# Designing a minibinder for the chaperone SigE

The target is the chaperone protein SigE from Salmonella typhimurium.

Target sequence: MESLLNRLYDALGLDAPEDEPLLIIDDGIQVYFNESDHTLEMCCPFMPLPDDILTLQHFLRLNYTSAVTIGADADNTALVALYRLPQTSTEEEALTGFELFISNVKQLKEHYA

Starting binder sequence: MKSSEERIKKFDEVLDILEKRFGFDPEELAARGARAYALEGDEEKAEKFAKKVARLLRLMAELPEQLKNMSDEEIKERYFKQFEKLLQ

Modelled complex:
């Protein structure tokens, strides 16, 4: 079965990715994609990781209401936005999820970066 | 049925090759396509154009780096196919 990532790229009119999948959005927003057997993940670093505990606590609380997950990258260098879809999702769900992800990342960058 | 006015002139030659290479407002281009279907009396396709194709155009507007090396013929061919799929 063709992967959800490949179906998303096809729906956008793009050739399937051959290297590490990355789409560069307006203003240099970088969306990375990761796939597992069950999940397509969209990931975007949107600001340096704060070292202030009150700011980190704010982002933890923001996860209660945010449509995207906010976390730290593995190297503790950046806050990242994350959004995950089951591989069983439809093309429509992938497009909707991608649109939602971009919109939320832009809002995060505008408000906090 | 063969042509809803030849797929409204091949979706207005893929909205005049994405308004002459990415100088477009997605909502305005989608409205142009939707009006063409509404004028032919196809309200279902007008609605789909206004919703589904507008979303594709908004997403394409975010991806100029990915699109910039495609030829006009590639853009026309790929996006005619995508518009057809979205309007089925």
């Amino acid at each position: 079965m063709e992967s959800l990532l490949n179906r998303l790229y096809d729906a956008l009119g793009l050739d399937a990715p051959e290297d590490e999948p990355l789409l560069i959005i307006d203003d240099g927003i970088q969306v990375y994609f990761n796939e597992s057997d069950h999940t397509l993940e969209m990931c975007c670093p949107f600001m340096p990781l704060p070292d202030d505990i009150l700011t980190l606590q704010h982002f933890l609380r923001l996860n209660y209401t945010s449509a995207v997950t906010i976390g730290a990258d593995a190297d503790n260098t950046a806050l990242v936005a994350l959004y995950r879809l089951p591989q069983t999702s439809t093309e429509e769900e992938a497009l909707t999820g991608f649109e939602l992800f971009i919109s939320n990342v832009k809002q995060l960058k505008e408000h906090y970066a | 049925m063969k042509s809803s006015e030849e797929r409204i002139k091949k979706f207005d030659e893929v909205l005049d090759i994405l308004e002459k290479r990415f100088g477009f407002d997605p909502e305005e281009l989608a409205a142009r396509g939707a009006r063409a279907y509404a004028l032919e009396g196809d309200e279902e396709k007008a609605e789909k154009f206004a919703k589904k194709v507008a979303r594709l155009l908004r997403l394409m507007a975010e991806l100029p780096e990915q699109l910039k090396n495609m030829s006009d013929e590639e853009i026309k061919e790929r996006y005619f196919k995508q518009f057809e799929k979205l309007l089925q």

All structures and changes in binding here are computed, not measured.

## Trial 1: L59Y+E62I+R78V+Y79L

The starting binder is the first incumbent. Its Leu59 rests against target Leu12, Phe98 and Glu99, while its Glu62 touches Ile25, shares a backbone hydrogen bond with Asp26 and pairs with Lys106. Binder Arg78 engages target Gly13 and Asp15, and binder Tyr79 meets Leu12 and Gly13.

Under these mutations, the interface is predicted to become much weaker. The variant cannot be placed reliably on SigE. Removing salt bridges while crowding a hydrophobic contact may be responsible.

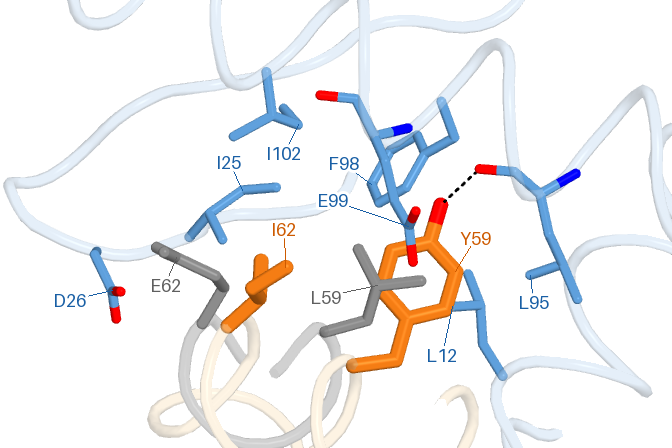
L59Y and E62I, with old side chains gray, new ones orange and target residues, including Leu12, Ile25 and Phe98, blue. These views use one predicted model apiece and draw its polar contacts as dashes; the text goes by what most predictions agree on, which may be fewer bonds.

## Trial 2: L39E+Y79Q

Binder Leu39, in helix 1, has no lasting target contact. Binder Tyr79, in helix 3, lies against target Leu12 and Gly13 and hydrogen-bonds to the Leu12 backbone.

The predicted outcome is a large loss of binding. The new contacts are uncertain, but a charge at position 39 might disturb the binder's own fold.

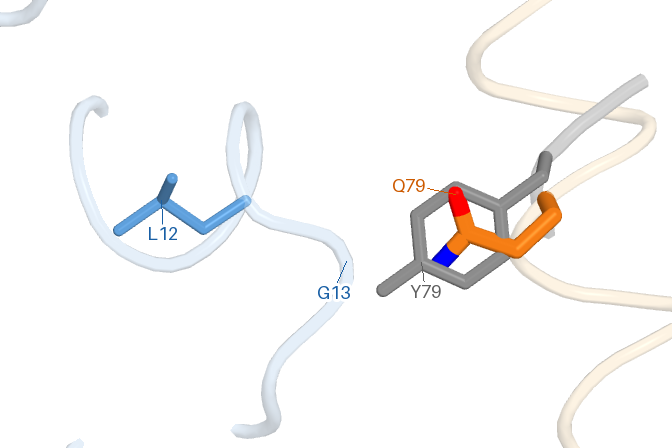
Y79Q beside target Leu12 and Gly13.

## Trial 3: L59Y+L63W

Both leucines lie in binder helix 2 and touch target Leu12. Leu59 also reaches target Phe98 and Glu99, and Leu63 reaches Leu23.

The modelled complex holds together far less tightly than the incumbent's. No dependable arrangement emerges, perhaps because aromatic rings are too large for the spaces these leucines fill.

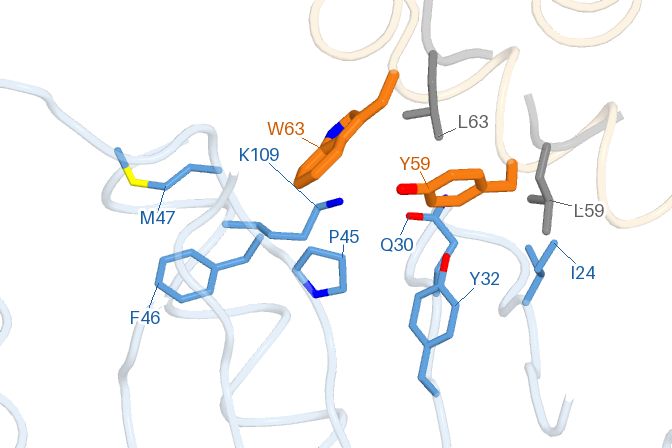
L59Y+L63W, with the old binder overlaid on the new pose, near target residues including Ile24, Tyr32 and Phe46.

## Trial 4: L56V+R58Y+E62Y+K85N

Binder Leu56 grazes target Ala11 and Leu12. The other binder residues form salt bridges: Arg58 with target Glu99, Glu62 with Lys106, and Lys85 with Asp10 and Glu91.

Versus the incumbent, this variant is expected to bind far worse. Its position is unresolved. Neutral replacements cannot keep those charge pairs, a plausible cost on this largely acidic surface.

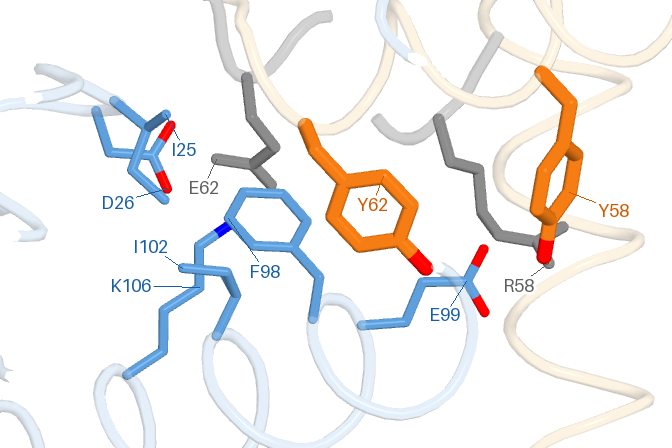
E62Y and R58Y with target residues including Asp26, Glu99 and Lys106.

## Trial 5: R55Y+L63R+Q66F+L67V

Binder Arg55 pairs with target Glu92, hydrogen-bonds to Thr96 and leans on Leu95 and Glu99. Further along helix 2, Leu63 touches target Leu12 and Leu23, Gln66 touches Leu14 and Leu23, and Leu67 brushes Leu14.

With these mutations, the computed interface becomes much weaker. The geometry is unreliable, though an arginine would probably sit poorly among the target's leucines.

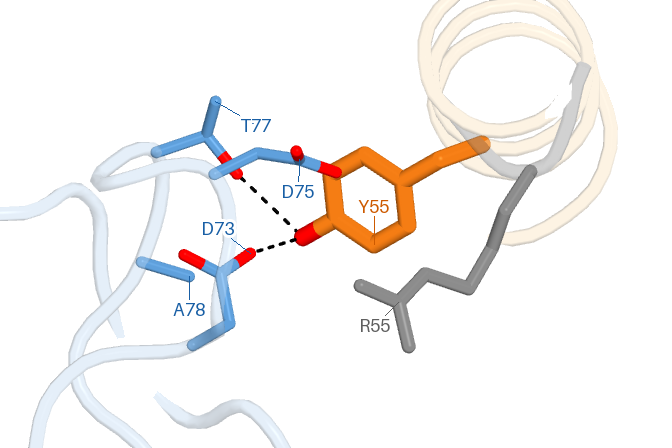
R55Y, with the old binder overlaid on the new pose, near target Asp73, Asp75, Thr77 and Ala78.

## Trial 6: Q66W+Y79T

Binder Gln66 lies against target Leu14 and Leu23, and binder Tyr79 against Leu12 and Gly13.

The outcome is a large predicted loss of binding, with no trustworthy contacts to inspect. Tryptophan may be too bulky, or threonine too short to reach the target backbone as tyrosine does.

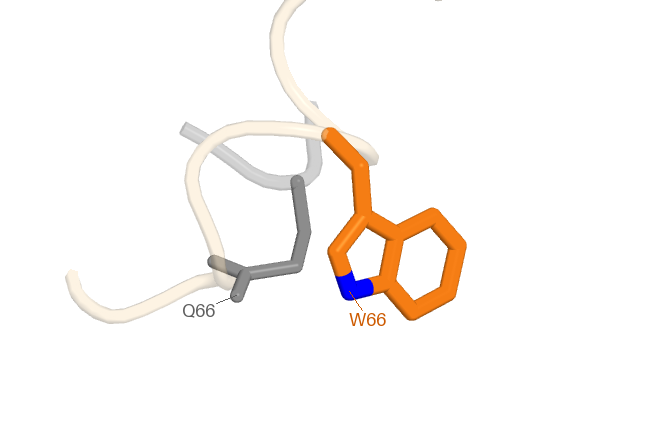
Q66W, with the old binder overlaid on the new pose.

## Trial 7: R55F+K85H

Binder Arg55 forms a salt bridge with target Glu92, and binder Lys85 does so with Asp10 and Glu91.

This variant is predicted to bind far less tightly than the incumbent. Its placement is uncertain. Phenylalanine is uncharged and histidine mostly so, and rigid rings may suit these acidic surroundings poorly.

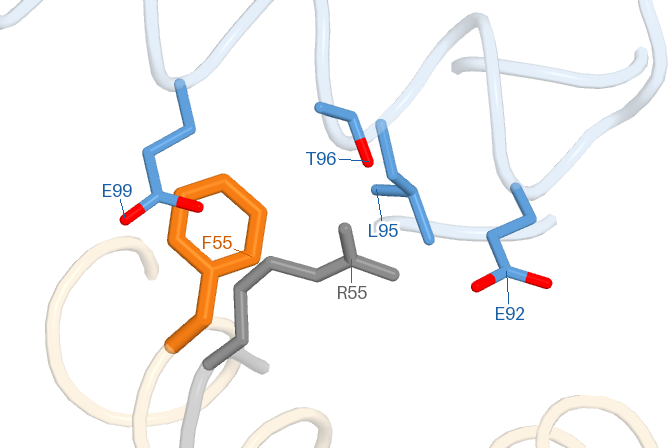
R55F with target Glu92, Leu95, Thr96 and Glu99.

## Trial 8: R55V+L59I+Q66D+M70Y

Binder Arg55 and Leu59 meet the target helix bearing Glu99. Binder Gln66 touches target Leu14 and Leu23, while Met70, in a binder loop, skims Gly13 and Leu14.

Versus the incumbent, the variant is modelled to bind far worse. No clear binding mode appears. A short, charged aspartate facing leucines is one suspect, but the trial does not isolate it.

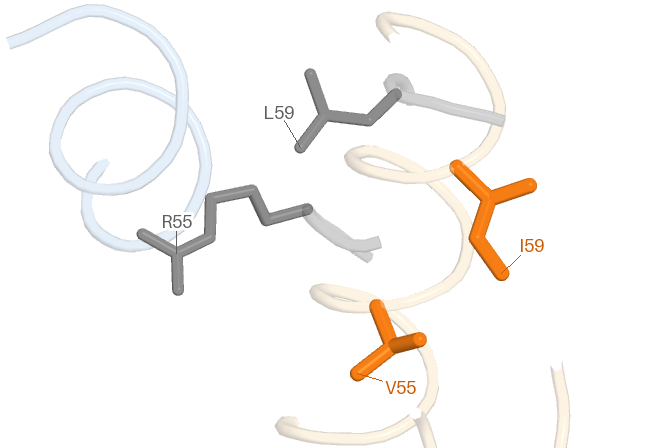
R55V and L59I, with the old binder overlaid on the new pose.

## Trial 9: E62L+M70F+R78W+Y79S

Binder Glu62 contacts target Ile25, Asp26 and Lys106. Binder Met70, Arg78 and Tyr79 line the target stretch from Leu12 to Asp15, Met70 only loosely.

Under these mutations, the interface is expected to weaken greatly. The new contacts cannot be established, but tryptophan cannot replace arginine's salt bridge to target Asp15, which may contribute.

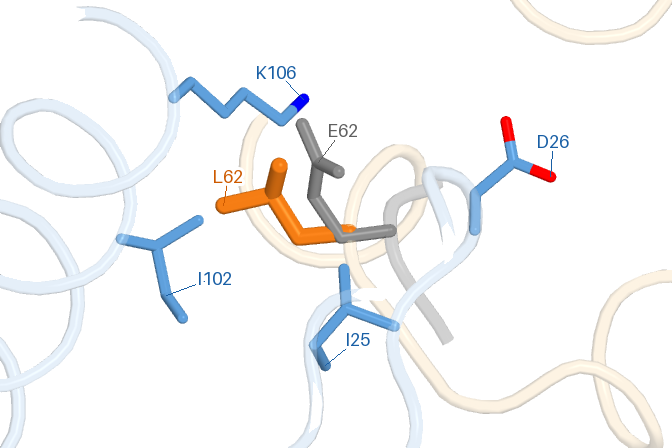
E62L with target Ile25, Asp26, Ile102 and Lys106.

## Trial 10: L59K+E62I+Q66W+L67I

Along binder helix 2, Leu59 meets target Leu12, Phe98 and Glu99, and Glu62 meets Ile25, Asp26 and Lys106. Binder Gln66 and, faintly, Leu67 touch target Leu14.

The computed outcome is a large loss of binding, so the starting design remains the incumbent. The variant has no well-defined position, and burying lysine in a hydrophobic patch could be part of the reason.

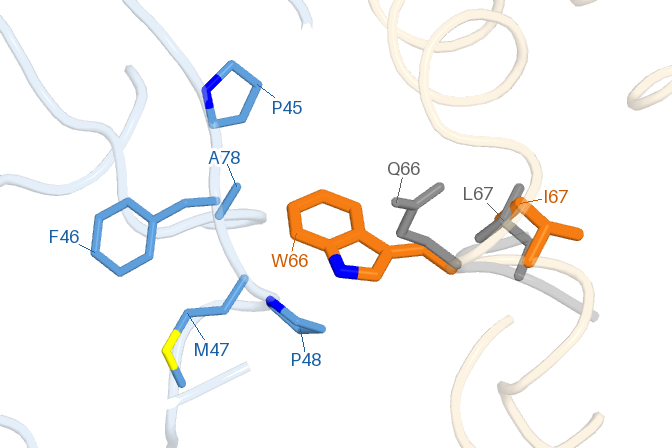
Q66W and L67I, with the old binder overlaid on the new pose, near target residues including Pro45, Phe46 and Met47.

## Trial 11: L15F+L59I+E62A+M70Y

Binder Leu15 has no persistent target contact, and binder Leu59 touches target Leu12, Phe98 and Glu99. Binder Glu62 pairs with target Lys106 but sits near the like charge of Asp26. Binder Met70 only grazes target Gly13 and Leu14.

The variant is predicted to bind more tightly than the incumbent and replaces it, carrying all four mutations forward.

Binder Tyr70 now rests on target Leu14 and Asp15 and hydrogen-bonds to the Asp15 backbone. Ala62 gives up target Ile25 and Lys106 but keeps the backbone bond to Asp26. In the binder, Ile59 retains leucine's partners and Phe15 still has none. Elsewhere, binder Leu56 and Glu65 gain contact with target Leu12 and Ile24 respectively, while binder Leu63 leaves Leu12 and Leu23.

Relief of charge repulsion and better coverage of the target loop may explain the gain, though no mutation can be credited alone. L59I and M70Y also appear in trial 8, so their company evidently matters.

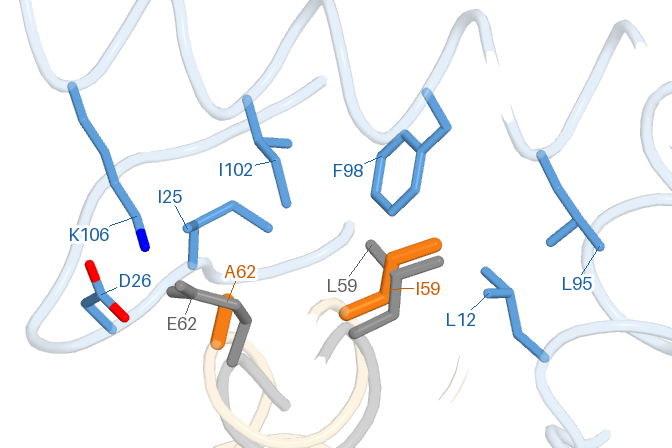
L59I and E62A with target residues including Leu12, Asp26, Phe98 and Lys106.

## Trial 12: R55V+Y79Q

Binder Arg55 makes polar contacts with target Glu92 and Thr96 and lies across Leu95 and Glu99. Binder Tyr79 covers target Leu12 and Gly13 and bonds to the Leu12 backbone.

Versus the incumbent, R55V+Y79Q is predicted to bind better, and both mutations are kept.

Val55 retains only the packing against target Leu95 and Glu99, and Gln79 only the backbone hydrogen bond. Binder Lys52, Ile59 and Arg78 gain packing against target Glu92, Leu95 and Gly13 respectively, suggesting that smaller side chains let their neighbours settle closer. Each mutation has appeared in a losing variant, with different partners and on the starting background.

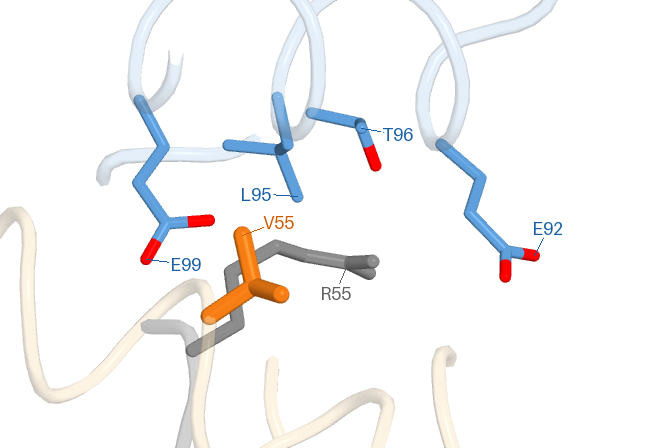
R55V with target Glu92, Leu95, Thr96 and Glu99.

## Trial 13: I8L+L56K

Binder Ile8, in a loop, makes no sustained target contact. Binder Leu56, in helix 2, rests against target Leu12.

Under I8L+L56K, the modelled interface becomes slightly stronger, and this variant becomes the incumbent.

Lys56 trades that packing for a hydrogen bond to the backbone of target Ala11, and binder Gln82 gains packing and a hydrogen bond with target Asp10. Binder Leu8 remains without a stable partner. The added polar contacts may account for the small gain, although the mutations are not tested separately.

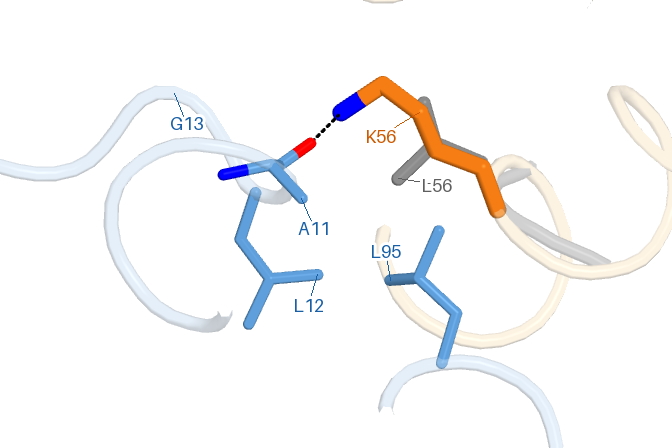
L56K with target Ala11, Leu12, Gly13 and Leu95.

## Trial 14: F11Y+E65K

Binder Phe11, in a loop, has no regular target contact, and Glu65, in helix 2, touches target Ile24 only lightly.

The predicted outcome is a large loss of binding, and the incumbent stays. The variant cannot be positioned with confidence, and the sparse original contacts do not explain the loss.

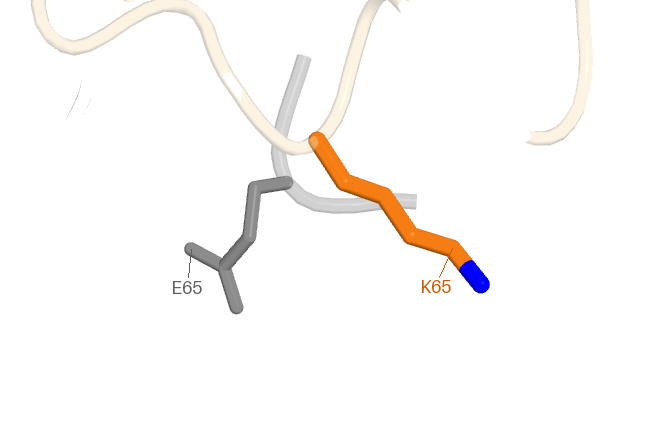
E65K, with the old binder overlaid on the new pose.

## The final design and what SigE wants

The best design, from trial 13, carries I8L+L15F+R55V+L56K+L59I+E62A+M70Y+Y79Q. It is predicted to bind far better than the start, through a confidently modelled interface.

Final binder sequence: MKSSEERLKKFDEVFDILEKRFGFDPEELAARGARAYALEGDEEKAEKFAKKVAVKLRIMAALPEQLKNYSDEEIKERQFKQFEKLLQ

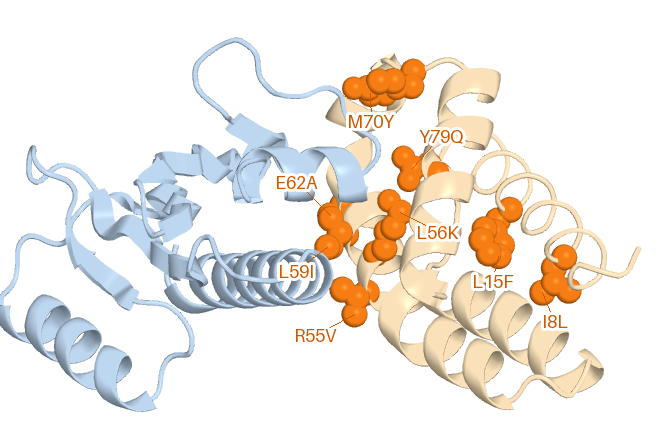
The final complex, with the target pale blue, the binder pale orange and side chains that differ from the start as orange spheres.

The predictions favor compact hydrophobic residues in binder helix 2: valine at 55 against target Leu95 and Glu99, and isoleucine at 59 reaching Leu12 and Phe98 as well. They favor alanine at 62, whose backbone bonds to target Asp26, with glutamine at 66 and tyrosine at 70 covering target Leu14.

Around these, they favor positive binder side chains facing target acids: Lys52 with Glu92, Arg58 with Glu99, Arg78 with Asp15 and Lys85 with Glu91. Long polar side chains at binder positions 56, 78, 79 and 82 hydrogen-bond to the target backbone from Asp10 to Gly13.

The predictions discourage aromatic rings at binder positions 55, 59, 63 and 66, large hydrophobic residues at 62, charges at 59, 63 and 66, and removal of the positive charges at 58, 78 and 85. Because every trial combines mutations, these preferences are inferred from combinations and may shift with the surrounding sequence.